The problem at this site is a mixed surface: nonpolar side chains on strands and loops lie among charged residues and backbone groups that need hydrogen-bond partners. The target is a methyltransferase type 11 domain-containing protein from Candidatus Methanosuratincola, and the binder is a nanobody, numbered sequentially along its chain.

Target: MKTRIAEDYNATAGIYDMRYREEQQLKIGFLLNRVRLRDGDTVIDAGCGTGLLLESVSERAKAWLVGIDSSIGMLREAKRKGIEADLVLGDVENMPFKDGVADAAFSVSVIQLAENPERAISEIRRITKAGGAIGISYLKRAGIEPPLAAGIRAAVHASETLKDIFITGFRED

Starting nanobody: QVQLVESGGGLVQPGRSLRLSCAASGYTFSYGSTAWYRQAPGKQRELVASIFGTGRTNYADSVKGRFTISRDNGKNTVYLQMNSLKPEDTAVYYCNVDYLDYWGQGTQVTVSS

All structures and outcomes here are computed, and none comes from an experiment. Initially, the binder's CDR3 hydrogen-bonds to the backbone at target P96 and K98, while its Y99 lies against target V66, D86, F97 and V101. Edits always refer to the binder.

Relative to the starting design, Y31R, G32A and D101W weaken the predicted association. In CDR1, residues 31 and 32 only graze target D86, whereas binder D101 bonds to the backbone of target P96. The variant cannot be placed reliably, so its contacts offer no explanation.

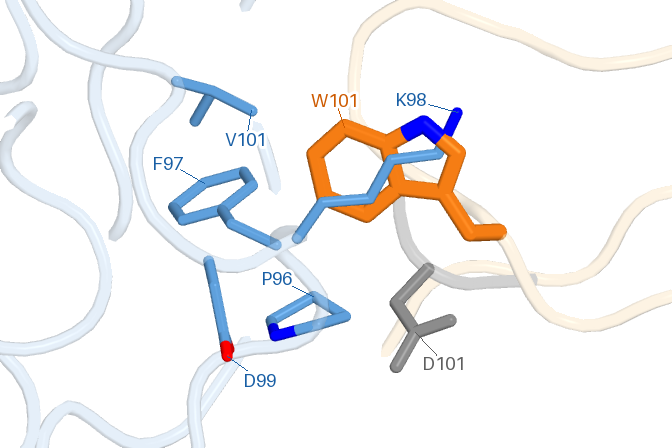
D101W overlaid on the earlier pose near target P96, F97 and K98, with the old side chain gray, the new one orange and target residues blue. In every panel, a dashed line is a polar contact in that particular model; the text goes by what most predictions agree on, which may be fewer bonds.

Under Y27A, S30T and Y99W, interaction is predicted to be strongly disfavoured, and the pose is again uncertain. Alanine removes the ring that meets target V88, and tryptophan lacks the hydroxyl with which Y99 can bond to target D86. Either could matter.

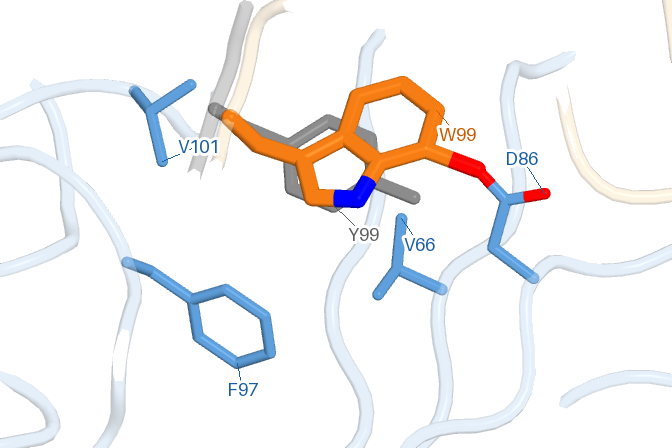
Y99W beside target V66, D86, F97 and V101.

If F29L, Y31F and D101S are introduced, predicted binding weakens. Binder F31 reaches target I72, L75, K79 and L87, while residue 29 stays out of contact. Serine at 101 keeps the backbone bond to target P96 but gives up F97 and K98, a loss that may outweigh the gain.

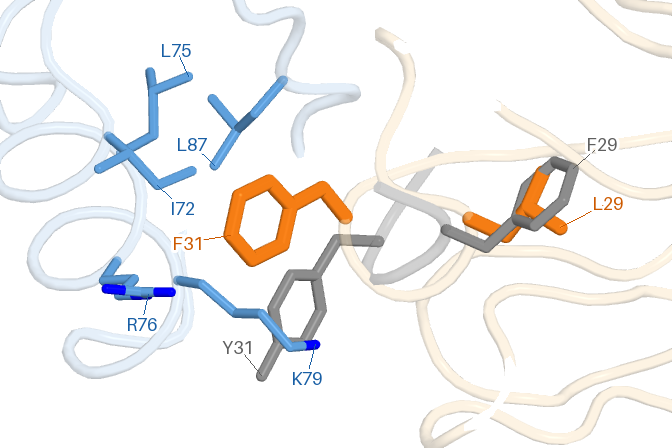
Y31F and F29L, with the old binder overlaid on the new pose, and target I72, L75, K79 and L87.

Relative to the starting design, D98Y strengthens the predicted association and becomes the current lead. This CDR3 residue keeps its backbone bond to target K98 and now also covers target T42 and V101, while binder F52 meets target W64. A ring probably suits this largely nonpolar patch better than a carboxylate, which is costly to strip of water.

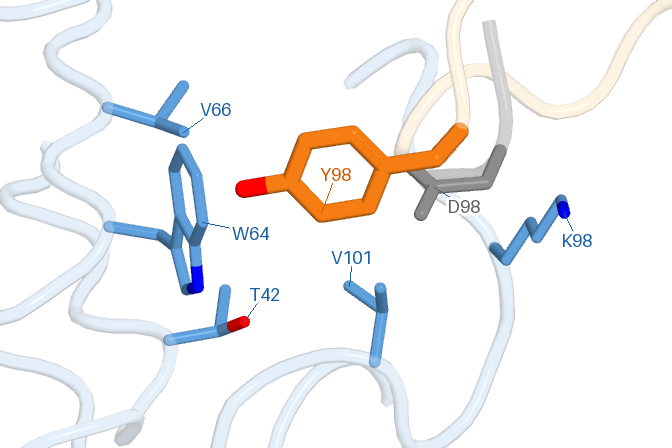
D98Y among target T42, W64, K98 and V101.

With F29I, S30Y and D101M, interaction is predicted to be strongly favoured, and all three carry forward. Binder Y30 adds side-chain contact with target K79 to an existing backbone bond. Methionine at 101 retains the bond to target P96 and spreads across P96, F97 and K98. Residue 29 remains out of contact, so the added nonpolar burial at 30 and 101 is the likelier cause, though neither is isolated.

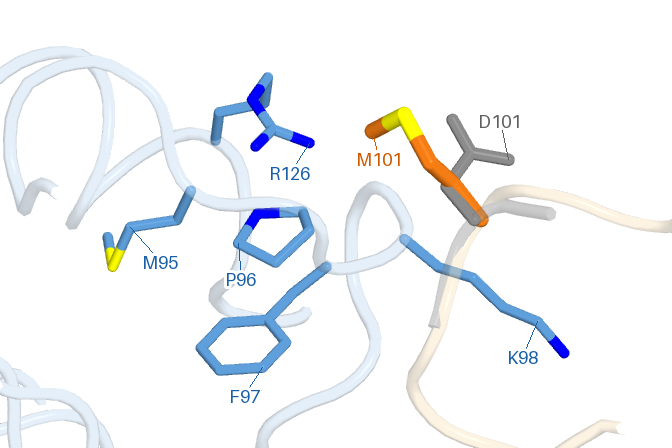
D101M beside target P96, F97 and K98.

If Y31I, V97Q and Y98D enter the current lead, predicted binding weakens sharply, with no dependable pose. Binder V97 hardly meets the target, but Y31 by now rests against target I72, R76, K79 and L87, and Y98 covers T42 and V101. Losing both rings is a plausible cause.

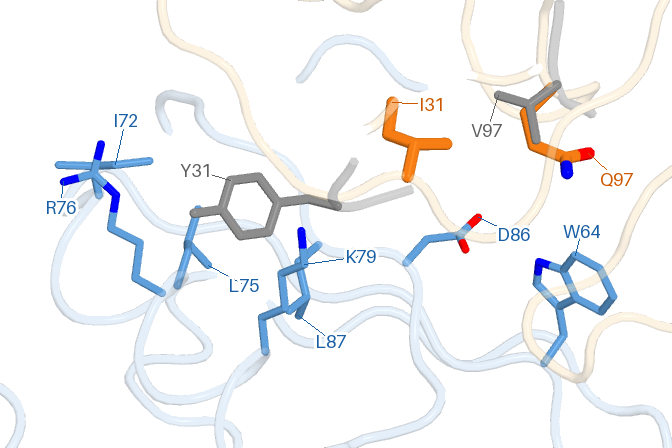
Y31I and V97Q, with target W64, I72, K79, D86 and L87.

Relative to the current lead, Y27W, Y98H and Y99K greatly weaken the predicted association. The pose shifts: W27 reaches target V88 and P96, and H98 trades T42 and V101 for W64. Lysine at 99 keeps only a backbone bond to target K98, forming no salt bridge with D86 and abandoning the nonpolar contacts of the tyrosine.

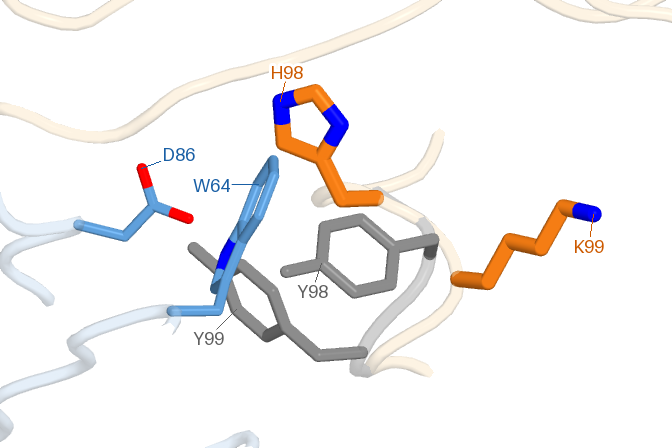
Y99K and Y98H near target W64 and D86, with the old binder overlaid on the new pose.

Under F52L, G53T and Y98F, interaction is predicted to be favoured, making this the current lead. In CDR2, L52 settles against target W64, and T53 adds contact with target D86 while keeping its backbone bond to K79. Binder F98 gives up a hydrogen bond to target T42 but touches T42, W64 and V101, so the hydroxyl appears dispensable. Binder M101 loses some contact, and the credit cannot be apportioned among the edits.

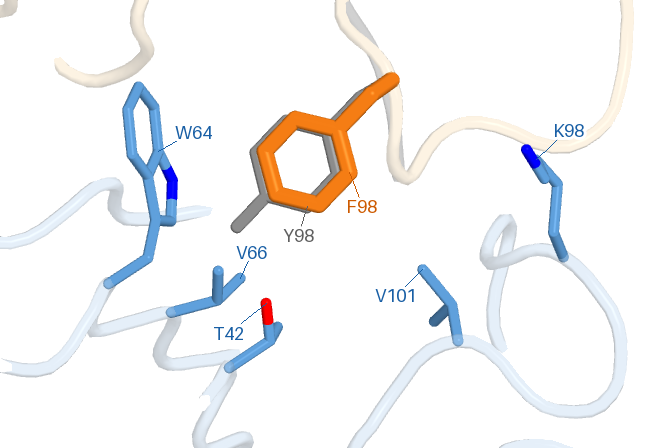
Y98F among target T42, W64, K98 and V101.

If F98M is introduced, predicted binding weakens. Methionine retains target V101 and the backbone bond to K98 but loses T42 and W64, and binder Y27 and L100 also shed contacts. Hydrophobicity alone seems insufficient here; a broad, rigid ring probably spans the patch better.

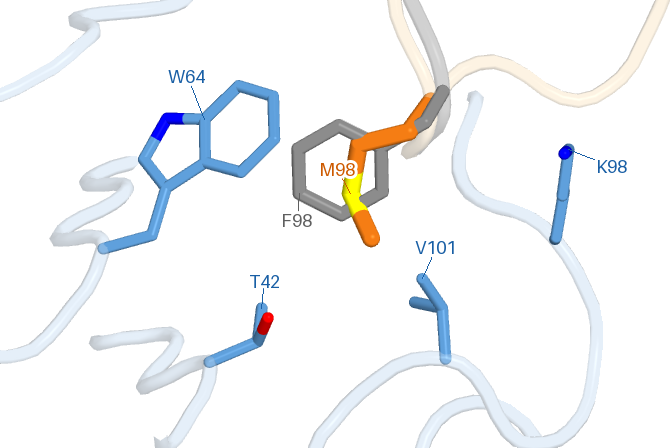
F98M beside target T42, W64, K98 and V101.

Relative to the current lead, G26F, T53D and M101W greatly weaken the predicted association and leave the pose unresolved. Binder G26 only brushes target L89. Aspartate at 53 would put like charge beside target D86, and tryptophan may crowd target F97, but both explanations are conjecture.

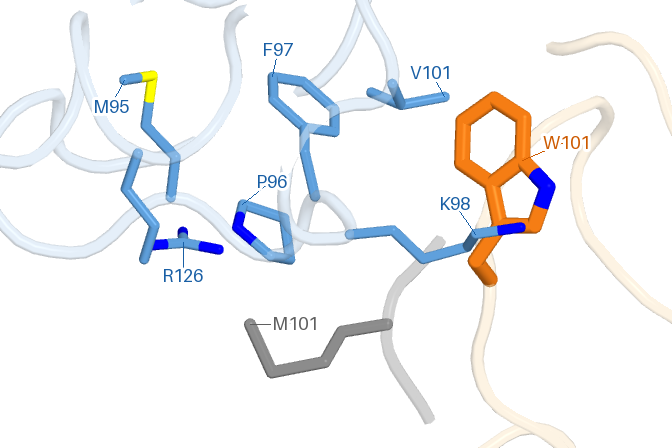
M101W overlaid on the earlier pose near target P96, F97 and K98.

Under L52F, interaction is predicted to be essentially unaffected, so the current lead keeps leucine. Both side chains lie against target W64, which appears to accept either an aliphatic or an aromatic partner. This also suggests that the earlier gain owed more to the edits at 53 or 98.

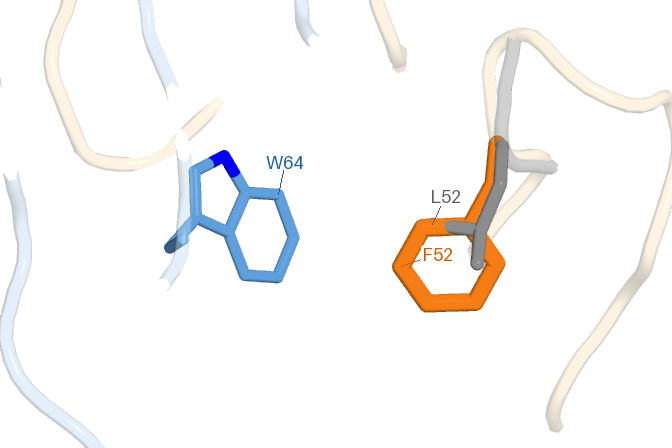
L52F next to target W64.

If Y27F, S33I and L100I are introduced, predicted binding falls steeply, and no reliable pose emerges. Binder S33 hydrogen-bonds to target D86 through both backbone and side chain, and isoleucine cannot supply the latter bond. The other edits alter residues touching target V88, P96 and F97, so the blame may be shared.

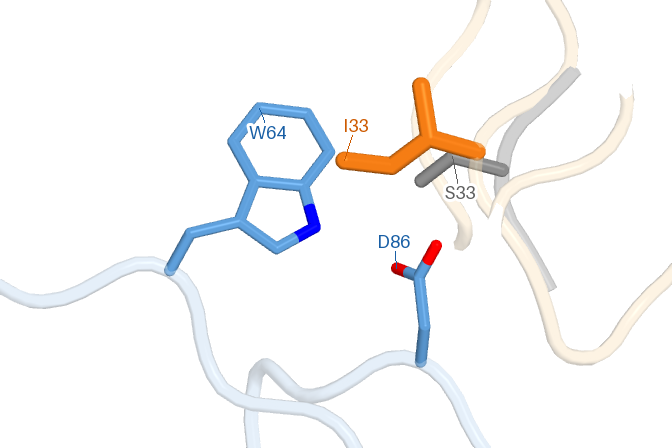
S33I overlaid on the earlier pose near target W64 and D86.

Relative to the current lead, L52Y, F98D and M101D greatly weaken the predicted association. The binder shifts, its residues 52 and 101 lose steady contact, and D98 ends up against target Y20. Two carboxylates are probably poor substitutes for the nonpolar groups covering target V101 and F97.

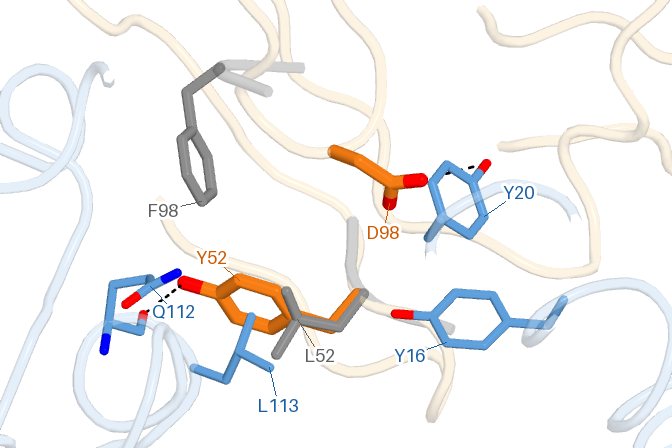
F98D and L52Y, with the old binder overlaid on the new pose, and target Y16, Y20, Q112 and L113.

With Y27F, L52F and F98N, interaction is predicted to be strongly disfavoured. Binder F27 leaves target V88 and just skims L89, while N98 keeps only the backbone bond to target K98. Since L52F alone is neutral and still meets W64 here, suspicion falls on 27 and 98.

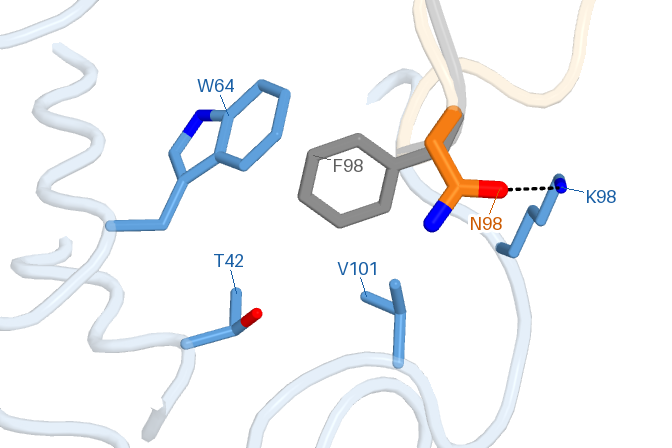
F98N beside target T42, W64, K98 and V101.

If Y27V is introduced, predicted binding weakens greatly. Valine makes no lasting contact where tyrosine meets target V88, and binder L100 loses target P96. The shorter side chain presumably lacks the reach, and this single edit shows how much a modest-looking contact can matter.

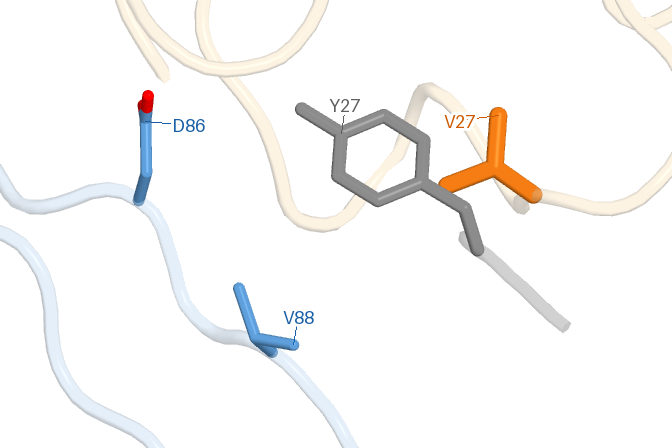
Y27V near target D86 and V88.

Relative to the current lead, Y30S, F98D and M101D greatly weaken the predicted association. All three positions keep their backbone bonds, and D98 even forms a salt bridge with target K98. That evidently fails to compensate for the changes, which include lost side-chain contacts with target K79, T42, W64 and V101.

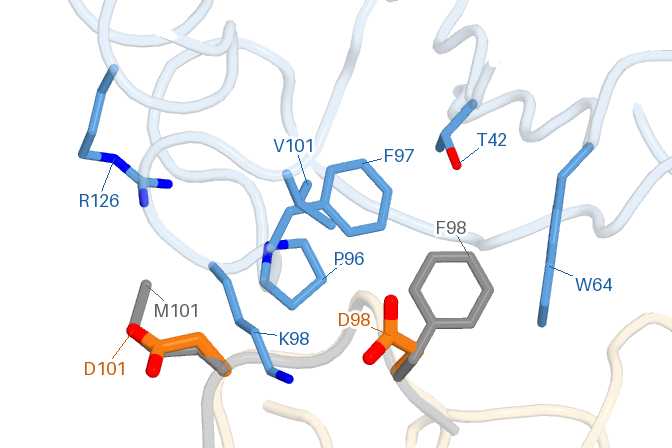
M101D and F98D, with target T42, W64, F97, K98 and V101.

Under Y31N, interaction is predicted to be strongly disfavoured. Tyrosine lies against target I72, R76, K79 and L87 and pairs with the L87 backbone, whereas asparagine makes only glancing contacts. Binder T53 and T54 also lose their hold on target K79 and E84, suggesting that this ring helps seat CDR2 as well.

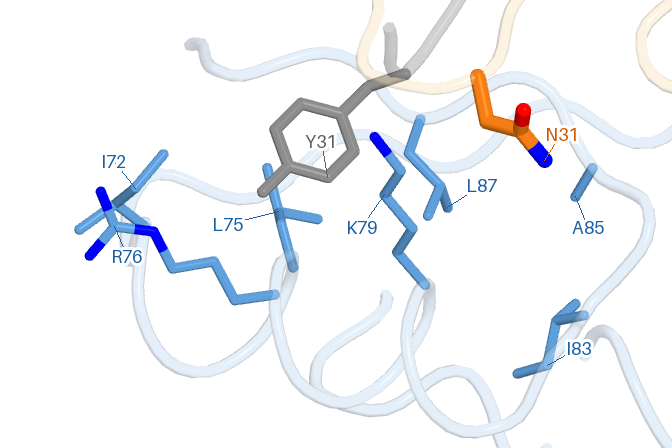
Y31N beside target I72, R76, K79 and L87.

The best design overall carries F29I, S30Y, F52L, G53T, D98F and D101M. It is predicted to bind far better than the start, with a confidently modelled interface.

Final nanobody: QVQLVESGGGLVQPGRSLRLSCAASGYTIYYGSTAWYRQAPGKQRELVASILTTGRTNYADSVKGRFTISRDNGKNTVYLQMNSLKPEDTAVYYCNVFYLMYWGQGTQVTVSS

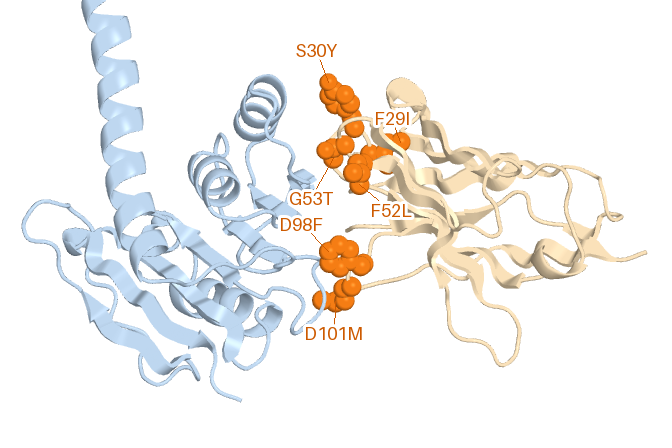
The final complex, with the target pale blue, the binder pale orange and side chains that differ from the start as orange spheres.

The predictions favour aromatic side chains laid over a framework of backbone hydrogen bonds to target K79, L87, P96 and K98. The clearest preferences, each supported by single edits, are binder Y27 against target V88, Y31 against I72, R76, K79 and L87, and phenylalanine or tyrosine at 98 over T42 and V101. Binder 52 can be leucine or phenylalanine against target W64.

Evidence from combined edits also favours keeping binder Y99 and S33 as partners for target D86, Y30 at K79, T53 beside D86, and L100 and M101 against F97. The predictions argue against shrinking the tyrosines at 27 and 31 or putting a flexible, small polar or acidic side chain at 98, even one that can pair with the nearby lysine. More tentatively, they discourage aspartate at 53 and aspartate or tryptophan at 101.